Binder variants against a Corynebacterium YlxR protein

The target was the YlxR domain-containing protein from Corynebacterium, or possibly one domain of it.

Target sequence: MTRLRTCIATRKRLPDTELLRVVADTDGRIIPDPGRRLPGRGAWITPDLAAYELAEKRRAFARALRLSAPVDTGQVREYISKTFEIVRKTEH

Starting binder: PSIKEIIIRLLEEQIKASKEEKDKEFNKAKNELIKVLKKHKKTGISESLREKILKIHEKNIQPDMVMLTQVLKKILEKAKKQ

The two are predicted to dock like this:
Amino acid sequence: MTRLRTCIATRKRLPDTELLRVVADTDGRIIPDPGRRLPGRGAWITPDLAAYELAEKRRAFARALRLSAPVDTGQVREYISKTFEIVRKTEH
Amino acid sequence: PSIKEIIIRLLEEQIKASKEEKDKEFNKAKNELIKVLKKHKKTGISESLREKILKIHEKNIQPDMVMLTQVLKKILEKAKKQ
Repeated sequence: MTRLRTCIATRKRLPDTELLRVVADTDGRIIPDPGRRLPGRGAWITPDLAAYELAEKRRAFARALRLSAPVDTGQVREYISKTFEIVRKTEH
Repeated sequence: PSIKEIIIRLLEEQIKASKEEKDKEFNKAKNELIKVLKKHKKTGISESLREKILKIHEKNIQPDMVMLTQVLKKILEKAKKQ
């Protein structure tokens, strides 16, 4: 059953099948949760670099996950970048 | 329709089925796409793009559906530009 969620970057309501769920761990790292199985408060983001950069610019990860400390979104960037790398590699 | 147009339609069907969580329809479109790509020597898309589509589907190099759908969307964009 598909639920609508708000993308933290674009603020558009989209089916959750079009979004990447992320959660925070206890160290303030933001963990990609594409299987939607990790416990805790989740935030939802369109899985592209433009949305990631917008969410970073607006501090949307910390706000959506109710975090006051600086957050480490490097794993989310790496997850999204892996998609682009796979597409780029096969252009040869 | 041309072979290129058939490939584009099948990619669009895969992406739609993924968004709707219709696994049988996703796999049906996948299997037909593989058939078309293997049957025809001149597909209207580049050989590198053809090989990418086959590799993604036959080698299972994208283990989660979120990433696979994003890859398929990028492939669709490239196919339409060729």

Every structure and every effect on binding described here was a computed prediction about a modelled interface, and none was measured.

1. The first step made two substitutions in the starting binder, K52Q+D64P. K52, on helix 3, had rested against target V87 and T90, hydrogen bonding to T90 and to the backbone of V87. D64, in a loop, had touched target P34 and Y79 and formed a hydrogen bond with Y79. The pair was predicted to diminish binding, so the start remained the baseline, the best design so far. The variant could not be placed reliably on the target. Disturbing hydrogen bonds at two separate sites may have been the cost, but neither substitution could be blamed alone.

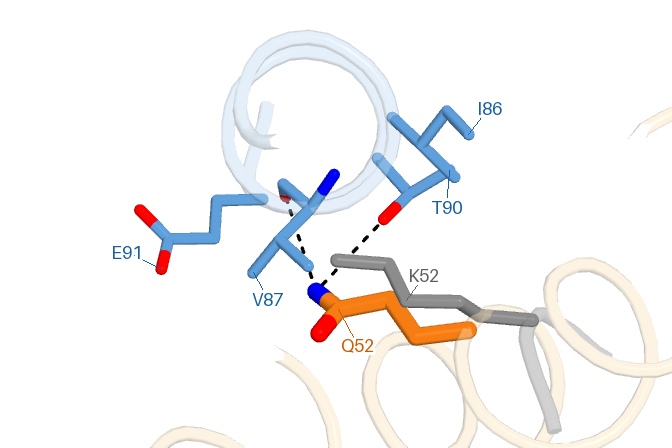
K52Q beside target I86, V87, T90 and E91, with the old side chain in gray, the new one in orange and the target's residues in blue. Dashes in these pictures mark polar contacts in a single prediction; some don't hold up in repeat predictions, and the text doesn't count them.

2. Next came K19E+K52Q. Binder K19, on helix 1, had leaned on target E18 and made a backbone hydrogen bond to target T17, while K52 had held target V87 and T90. Predicted binding diminished sharply, and the baseline stayed. No trustworthy arrangement of the complex emerged. A glutamate at position 19 would put negative charge near target E18, so repulsion was plausible, although K52Q, shared with the first step, could also have contributed.

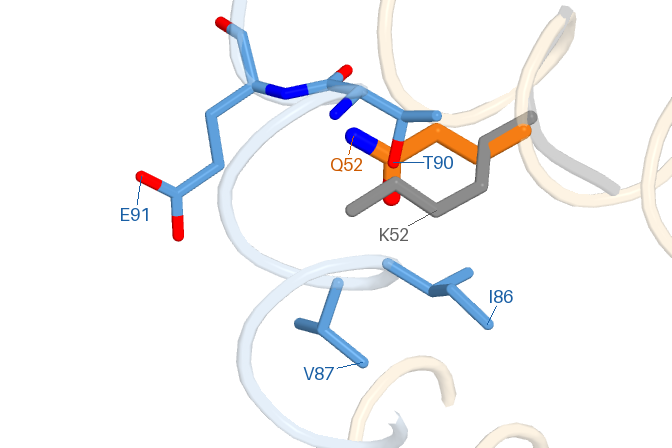
K52Q near target I86, V87, T90 and E91, with the variant laid onto the baseline's pose.

3. E21H changed a binder loop residue that had touched target T17 and formed a salt bridge with target R36, while sitting close to the like charge of target D16. It was predicted to leave binding about the same and was not kept. The histidine still touched T17 and now hydrogen bonded to D16. Binder K19 gained contact with target P15 and a salt bridge to E18 but lost its bond to T17. Binder M67 reached target T83, while V66 lost its contact with target P47 and Q70 its hydrogen bond there. The gains and losses seemed to cancel.

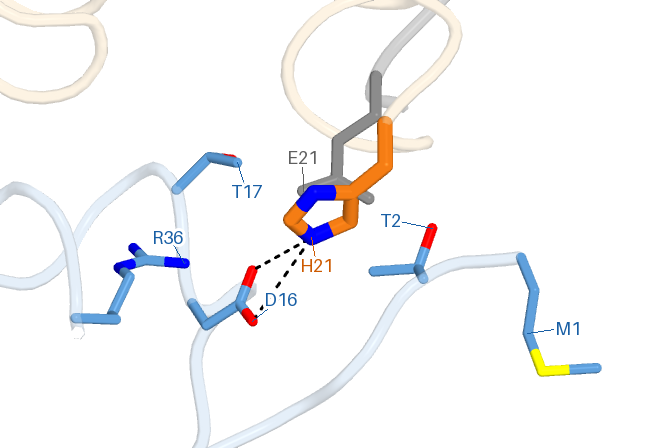
E21H among target M1, T2, D16, T17 and R36.

4. On helix 4 of the binder, V71Q replaced a valine that had sat against target T83. This substitution was predicted to diminish binding greatly, and it was dropped. The variant had no dependable position from which to read new contacts. Glutamine is longer and more polar than valine, and it probably fitted poorly where a compact, nonpolar side chain had met the target's helix.

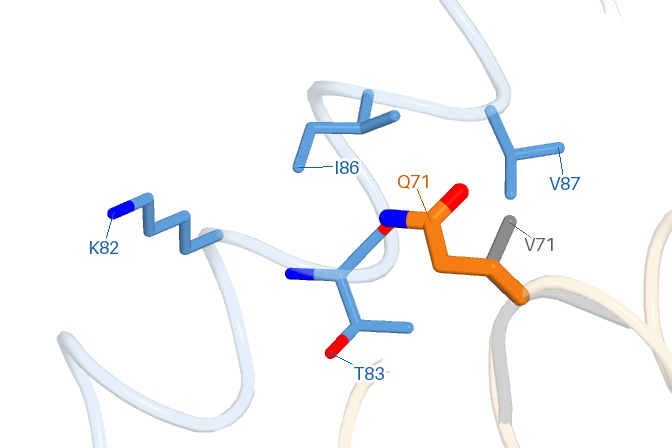
V71Q, overlaid on the baseline's pose, with target K82, T83, I86 and V87.

5. This step combined S48A+M67V. Binder S48, on helix 3, had only grazed target T90 and E91. M67, on helix 4, had lain against target Y79 and K82, with a backbone hydrogen bond to Y79. The prediction was for much diminished binding, and neither was retained. How the variant would sit was uncertain. A short, branched valine may have failed to cover the surface that methionine reached, though the accompanying alanine left that explanation unproven.

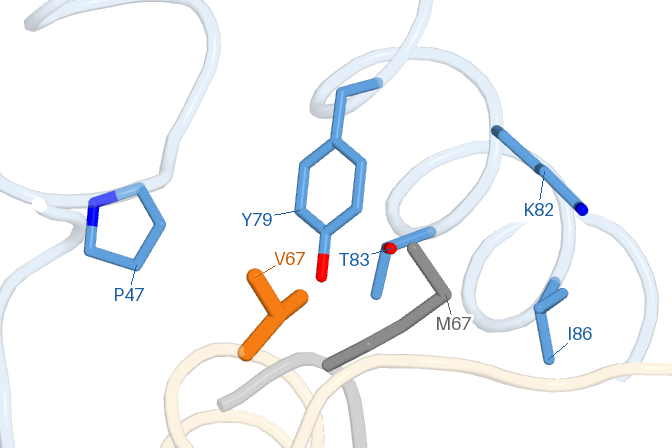
M67V with target P47, Y79, K82, T83 and I86.

6. S48Y changed that same binder serine alone, at its faint contact with target T90 and E91. Tyrosine was predicted to diminish binding, leaving the baseline unchanged. With the placement of the complex in doubt, contacts could not explain the result. One possibility was that a large ring crowded the end of the target chain.

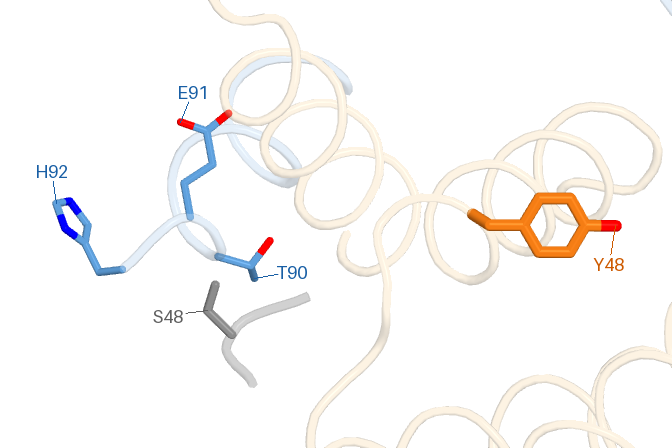
S48Y near target T90, E91 and H92, with the variant superimposed on the baseline's pose.

7. K19R+V71G altered the binder lysine that had met target T17 and E18, along with the valine that had met target T83. Together they were predicted to diminish binding and were set aside. Again the modelled placement was unreliable. Arginine preserved the positive charge, whereas glycine removed a side chain and tends to destabilize helices. That made V71G the likelier cause on chemical grounds, but the step did not separate the two.

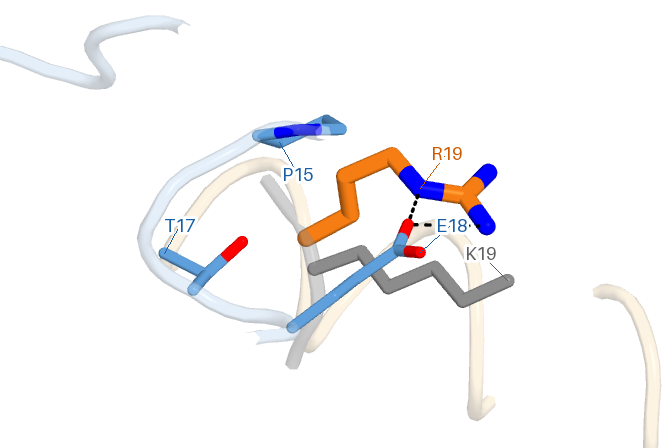
K19R beside target P15, T17 and E18.

8. In S18N+E21M, both binder positions lay near target T17. S18, on helix 1, had just brushed it, and E21 had touched it while pairing with target R36. Computed binding diminished, so the start was still the baseline. No new contacts could be assigned with confidence. Since histidine had replaced E21 without a net penalty, losing the glutamate seemed an incomplete explanation. Methionine's lack of a comparable polar contact, or the larger residue at position 18, might have mattered.

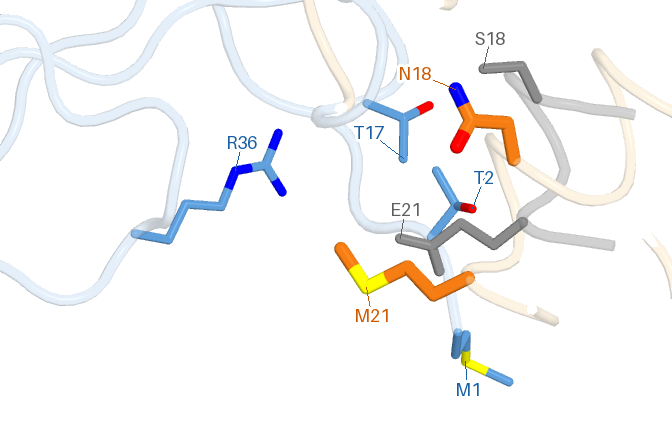
S18N+E21M with target M1, T2, T17 and R36.

9. Q62V replaced a glutamine in a binder loop that had made only glancing contact with target I86. It was predicted to boost binding greatly, and this variant became the baseline. The valine settled against I86. Elsewhere, binder E21 no longer sat close to target D16, and binder Q70 lost its hydrogen bond to the backbone of target P47. The benefit most likely came from giving an isoleucine on the target's helix a hydrophobic partner in place of a flexible, polar one.

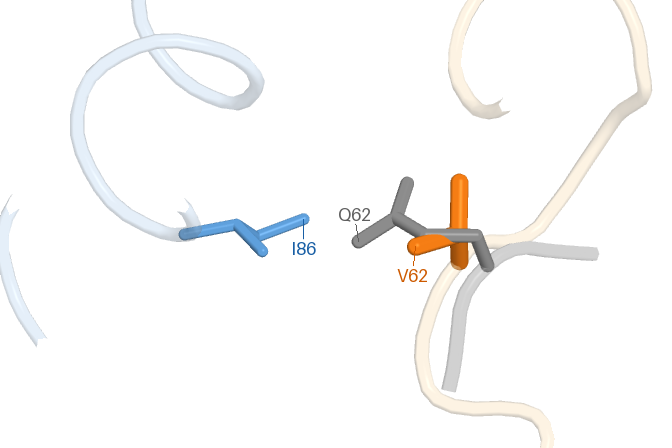
Q62V next to target I86.

10. With V62 carried forward, M67T changed the binder methionine that now spanned target Y79, K82 and T83 and kept its backbone hydrogen bond to Y79. Binding was predicted to diminish steeply, and methionine stayed. The variant found no convincing position on the target. Threonine, like the valine of step 5, is short and branches near the backbone. Both results suggested that this site needed methionine's reach, and perhaps its greater ease in a helix.

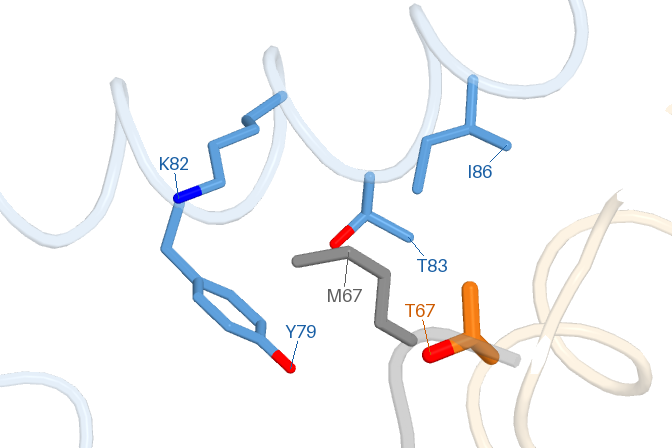
M67T alongside target Y79, K82, T83 and I86.

11. D64W exchanged the binder's loop aspartate, which had contacted target P34 and Y79 and hydrogen bonded to the latter. The substitution strongly diminished predicted binding and was discarded. The resulting complex was too uncertain to interpret. Tryptophan is far bulkier and its side chain cannot accept a hydrogen bond as aspartate does. Along with the less clear-cut proline result in step 1, this pointed to a need for a small polar partner for Y79.

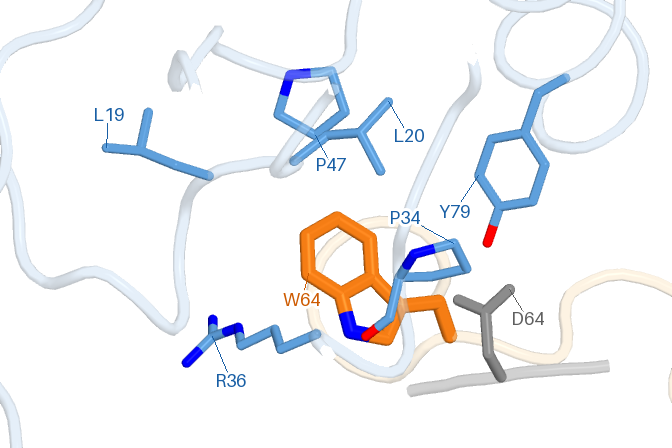
D64W among target L19, L20, P34, R36, P47 and Y79.

12. The next pair was E21G+K74L. In the baseline, binder E21 had touched target T17, and K74, on helix 4, had lain along target T83 and V87. These substitutions were predicted to boost binding, and both entered the baseline. G21 only skimmed target T2, while L74 contacted target T83, F84 and V87. Binder V66 also gained contact with target L20. Leucine plausibly suited this largely nonpolar patch better than a charged lysine, although the glycine could have helped by relaxing its loop, and the credit could not be divided.

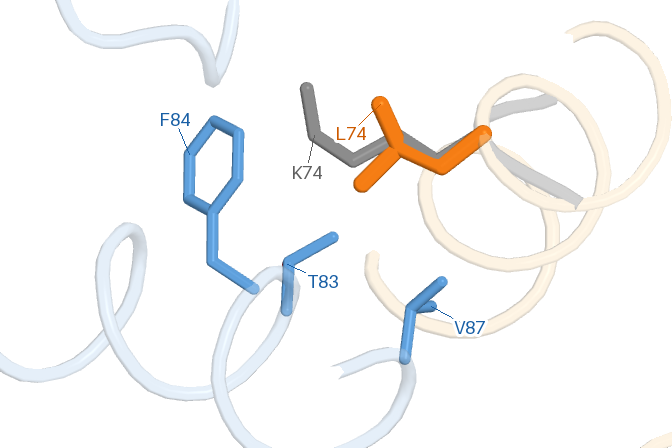
K74L with target T83, F84 and V87.

13. One position further along helix 4, I75Q replaced a binder isoleucine that had lightly touched target V87. Modelled binding diminished by a wide margin, so isoleucine was kept. The glutamine made no consistent contact with the target, and binder K78 lost its contact with V87. These small shifts hardly explained so large an effect. The isoleucine may also have supported the binder's own core, holding helix 4 in position.

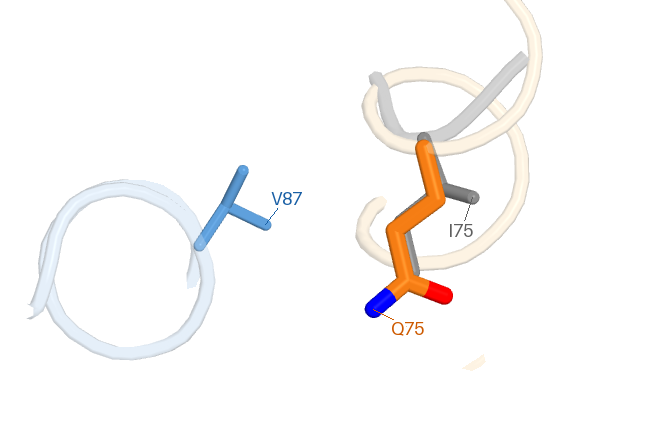
I75Q near target V87.

14. K55E reversed the charge of a residue on binder helix 3 that had no persistent contact with the target. It was predicted to boost binding and was carried into the baseline. The glutamate likewise lacked a lasting target contact, but binder Q70 regained its hydrogen bond to the backbone of target P47. Direct contacts at position 55 offered no explanation. A longer-range electrostatic effect on this arginine-rich target, or a small adjustment of the binder's helices, was possible.

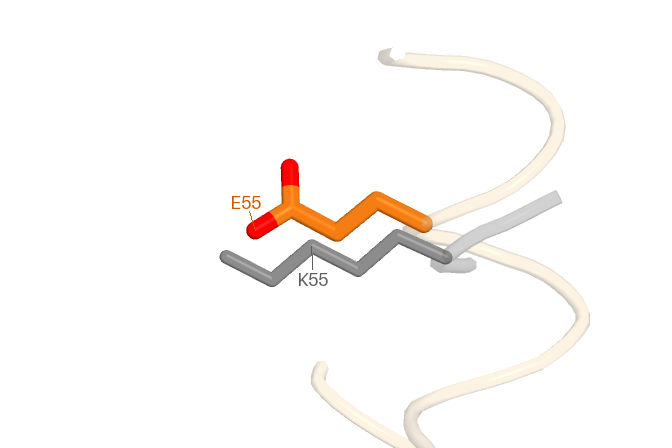
K55E on the binder, with no target residue close enough to be drawn.

15. S48E+K52F also changed helix 3. Binder S48 had by now no regular target contact, while K52 had rested on target I86 and hydrogen bonded to its backbone. The pair was predicted to diminish binding severely and was not adopted. E48 touched target H92, and F52 lay against target I86, V87 and T90 without the hydrogen bond. Meanwhile binder V62 and V71 both lost I86, and binder I75 lost V87. The aromatic ring may have displaced more useful packing, though a contribution from the glutamate could not be excluded.

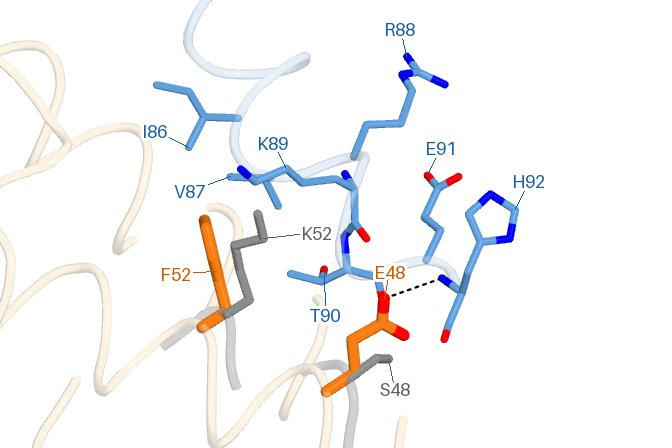
S48E+K52F along the target stretch from I86 to H92.

16. V71H replaced the binder valine that now nestled against target T83 and I86. Histidine was predicted to diminish binding heavily, and the baseline held. No reliable placement was available to show its contacts. As with glutamine in step 4, a larger, more polar side chain probably fitted badly here, while the paired glycine substitution in step 7 hinted that removing the side chain was unhelpful too.

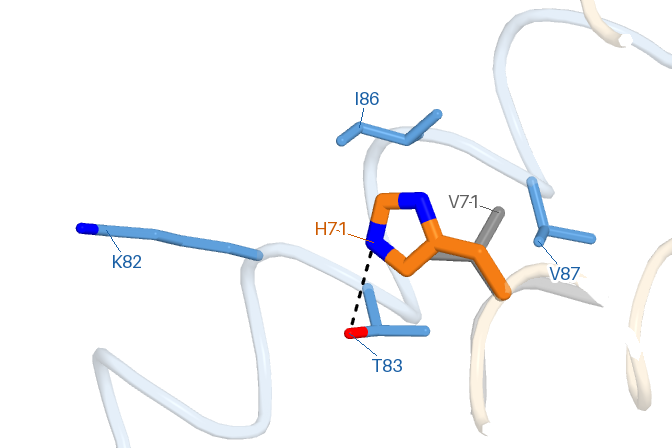
V71H with target K82, T83, I86 and V87.

The best design overall was the baseline set in step 14. It carried E21G+K55E+Q62V+K74L, had a confidently modelled interface, and was predicted to bind far better than the start.

Final binder: PSIKEIIIRLLEEQIKASKEGKDKEFNKAKNELIKVLKKHKKTGISESLREKILEIHEKNIVPDMVMLTQVLKLILEKAKKQ

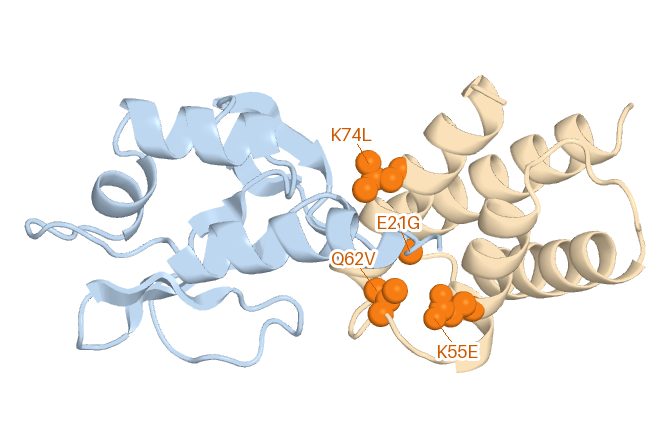
The whole final complex, with the target in pale blue, the binder in pale orange and the side chains that differ from the start as orange spheres.

The predictions favored a binder that covered the target's helix from Y79 to V87 with well-fitted nonpolar side chains. On the binder, that meant a long methionine at 67 against target Y79 and K82, compact valines at 62 and 71 around target I86, leucine at 74 over target T83, F84 and V87, and isoleucine at 75, which joined K78 against target V87. Binder V66 extended this surface to target L20, P34 and P47.

Around that center, the favored design kept hydrogen bonds from binder D64 to target Y79, from K52 and Q70 to the backbones of target I86 and P47, and through a backbone link between K19 and target T17. Glutamate was preferred to lysine at binder position 55, and position 21 did not appear to need a charge. The predictions argued against short, branched residues at 67, larger polar ones at 71, glutamine at 62 or 75, and bulky rings at 48 or 64. Less certainly, since those substitutions came in pairs, they favored leaving the lysines at 19 and 52 in place.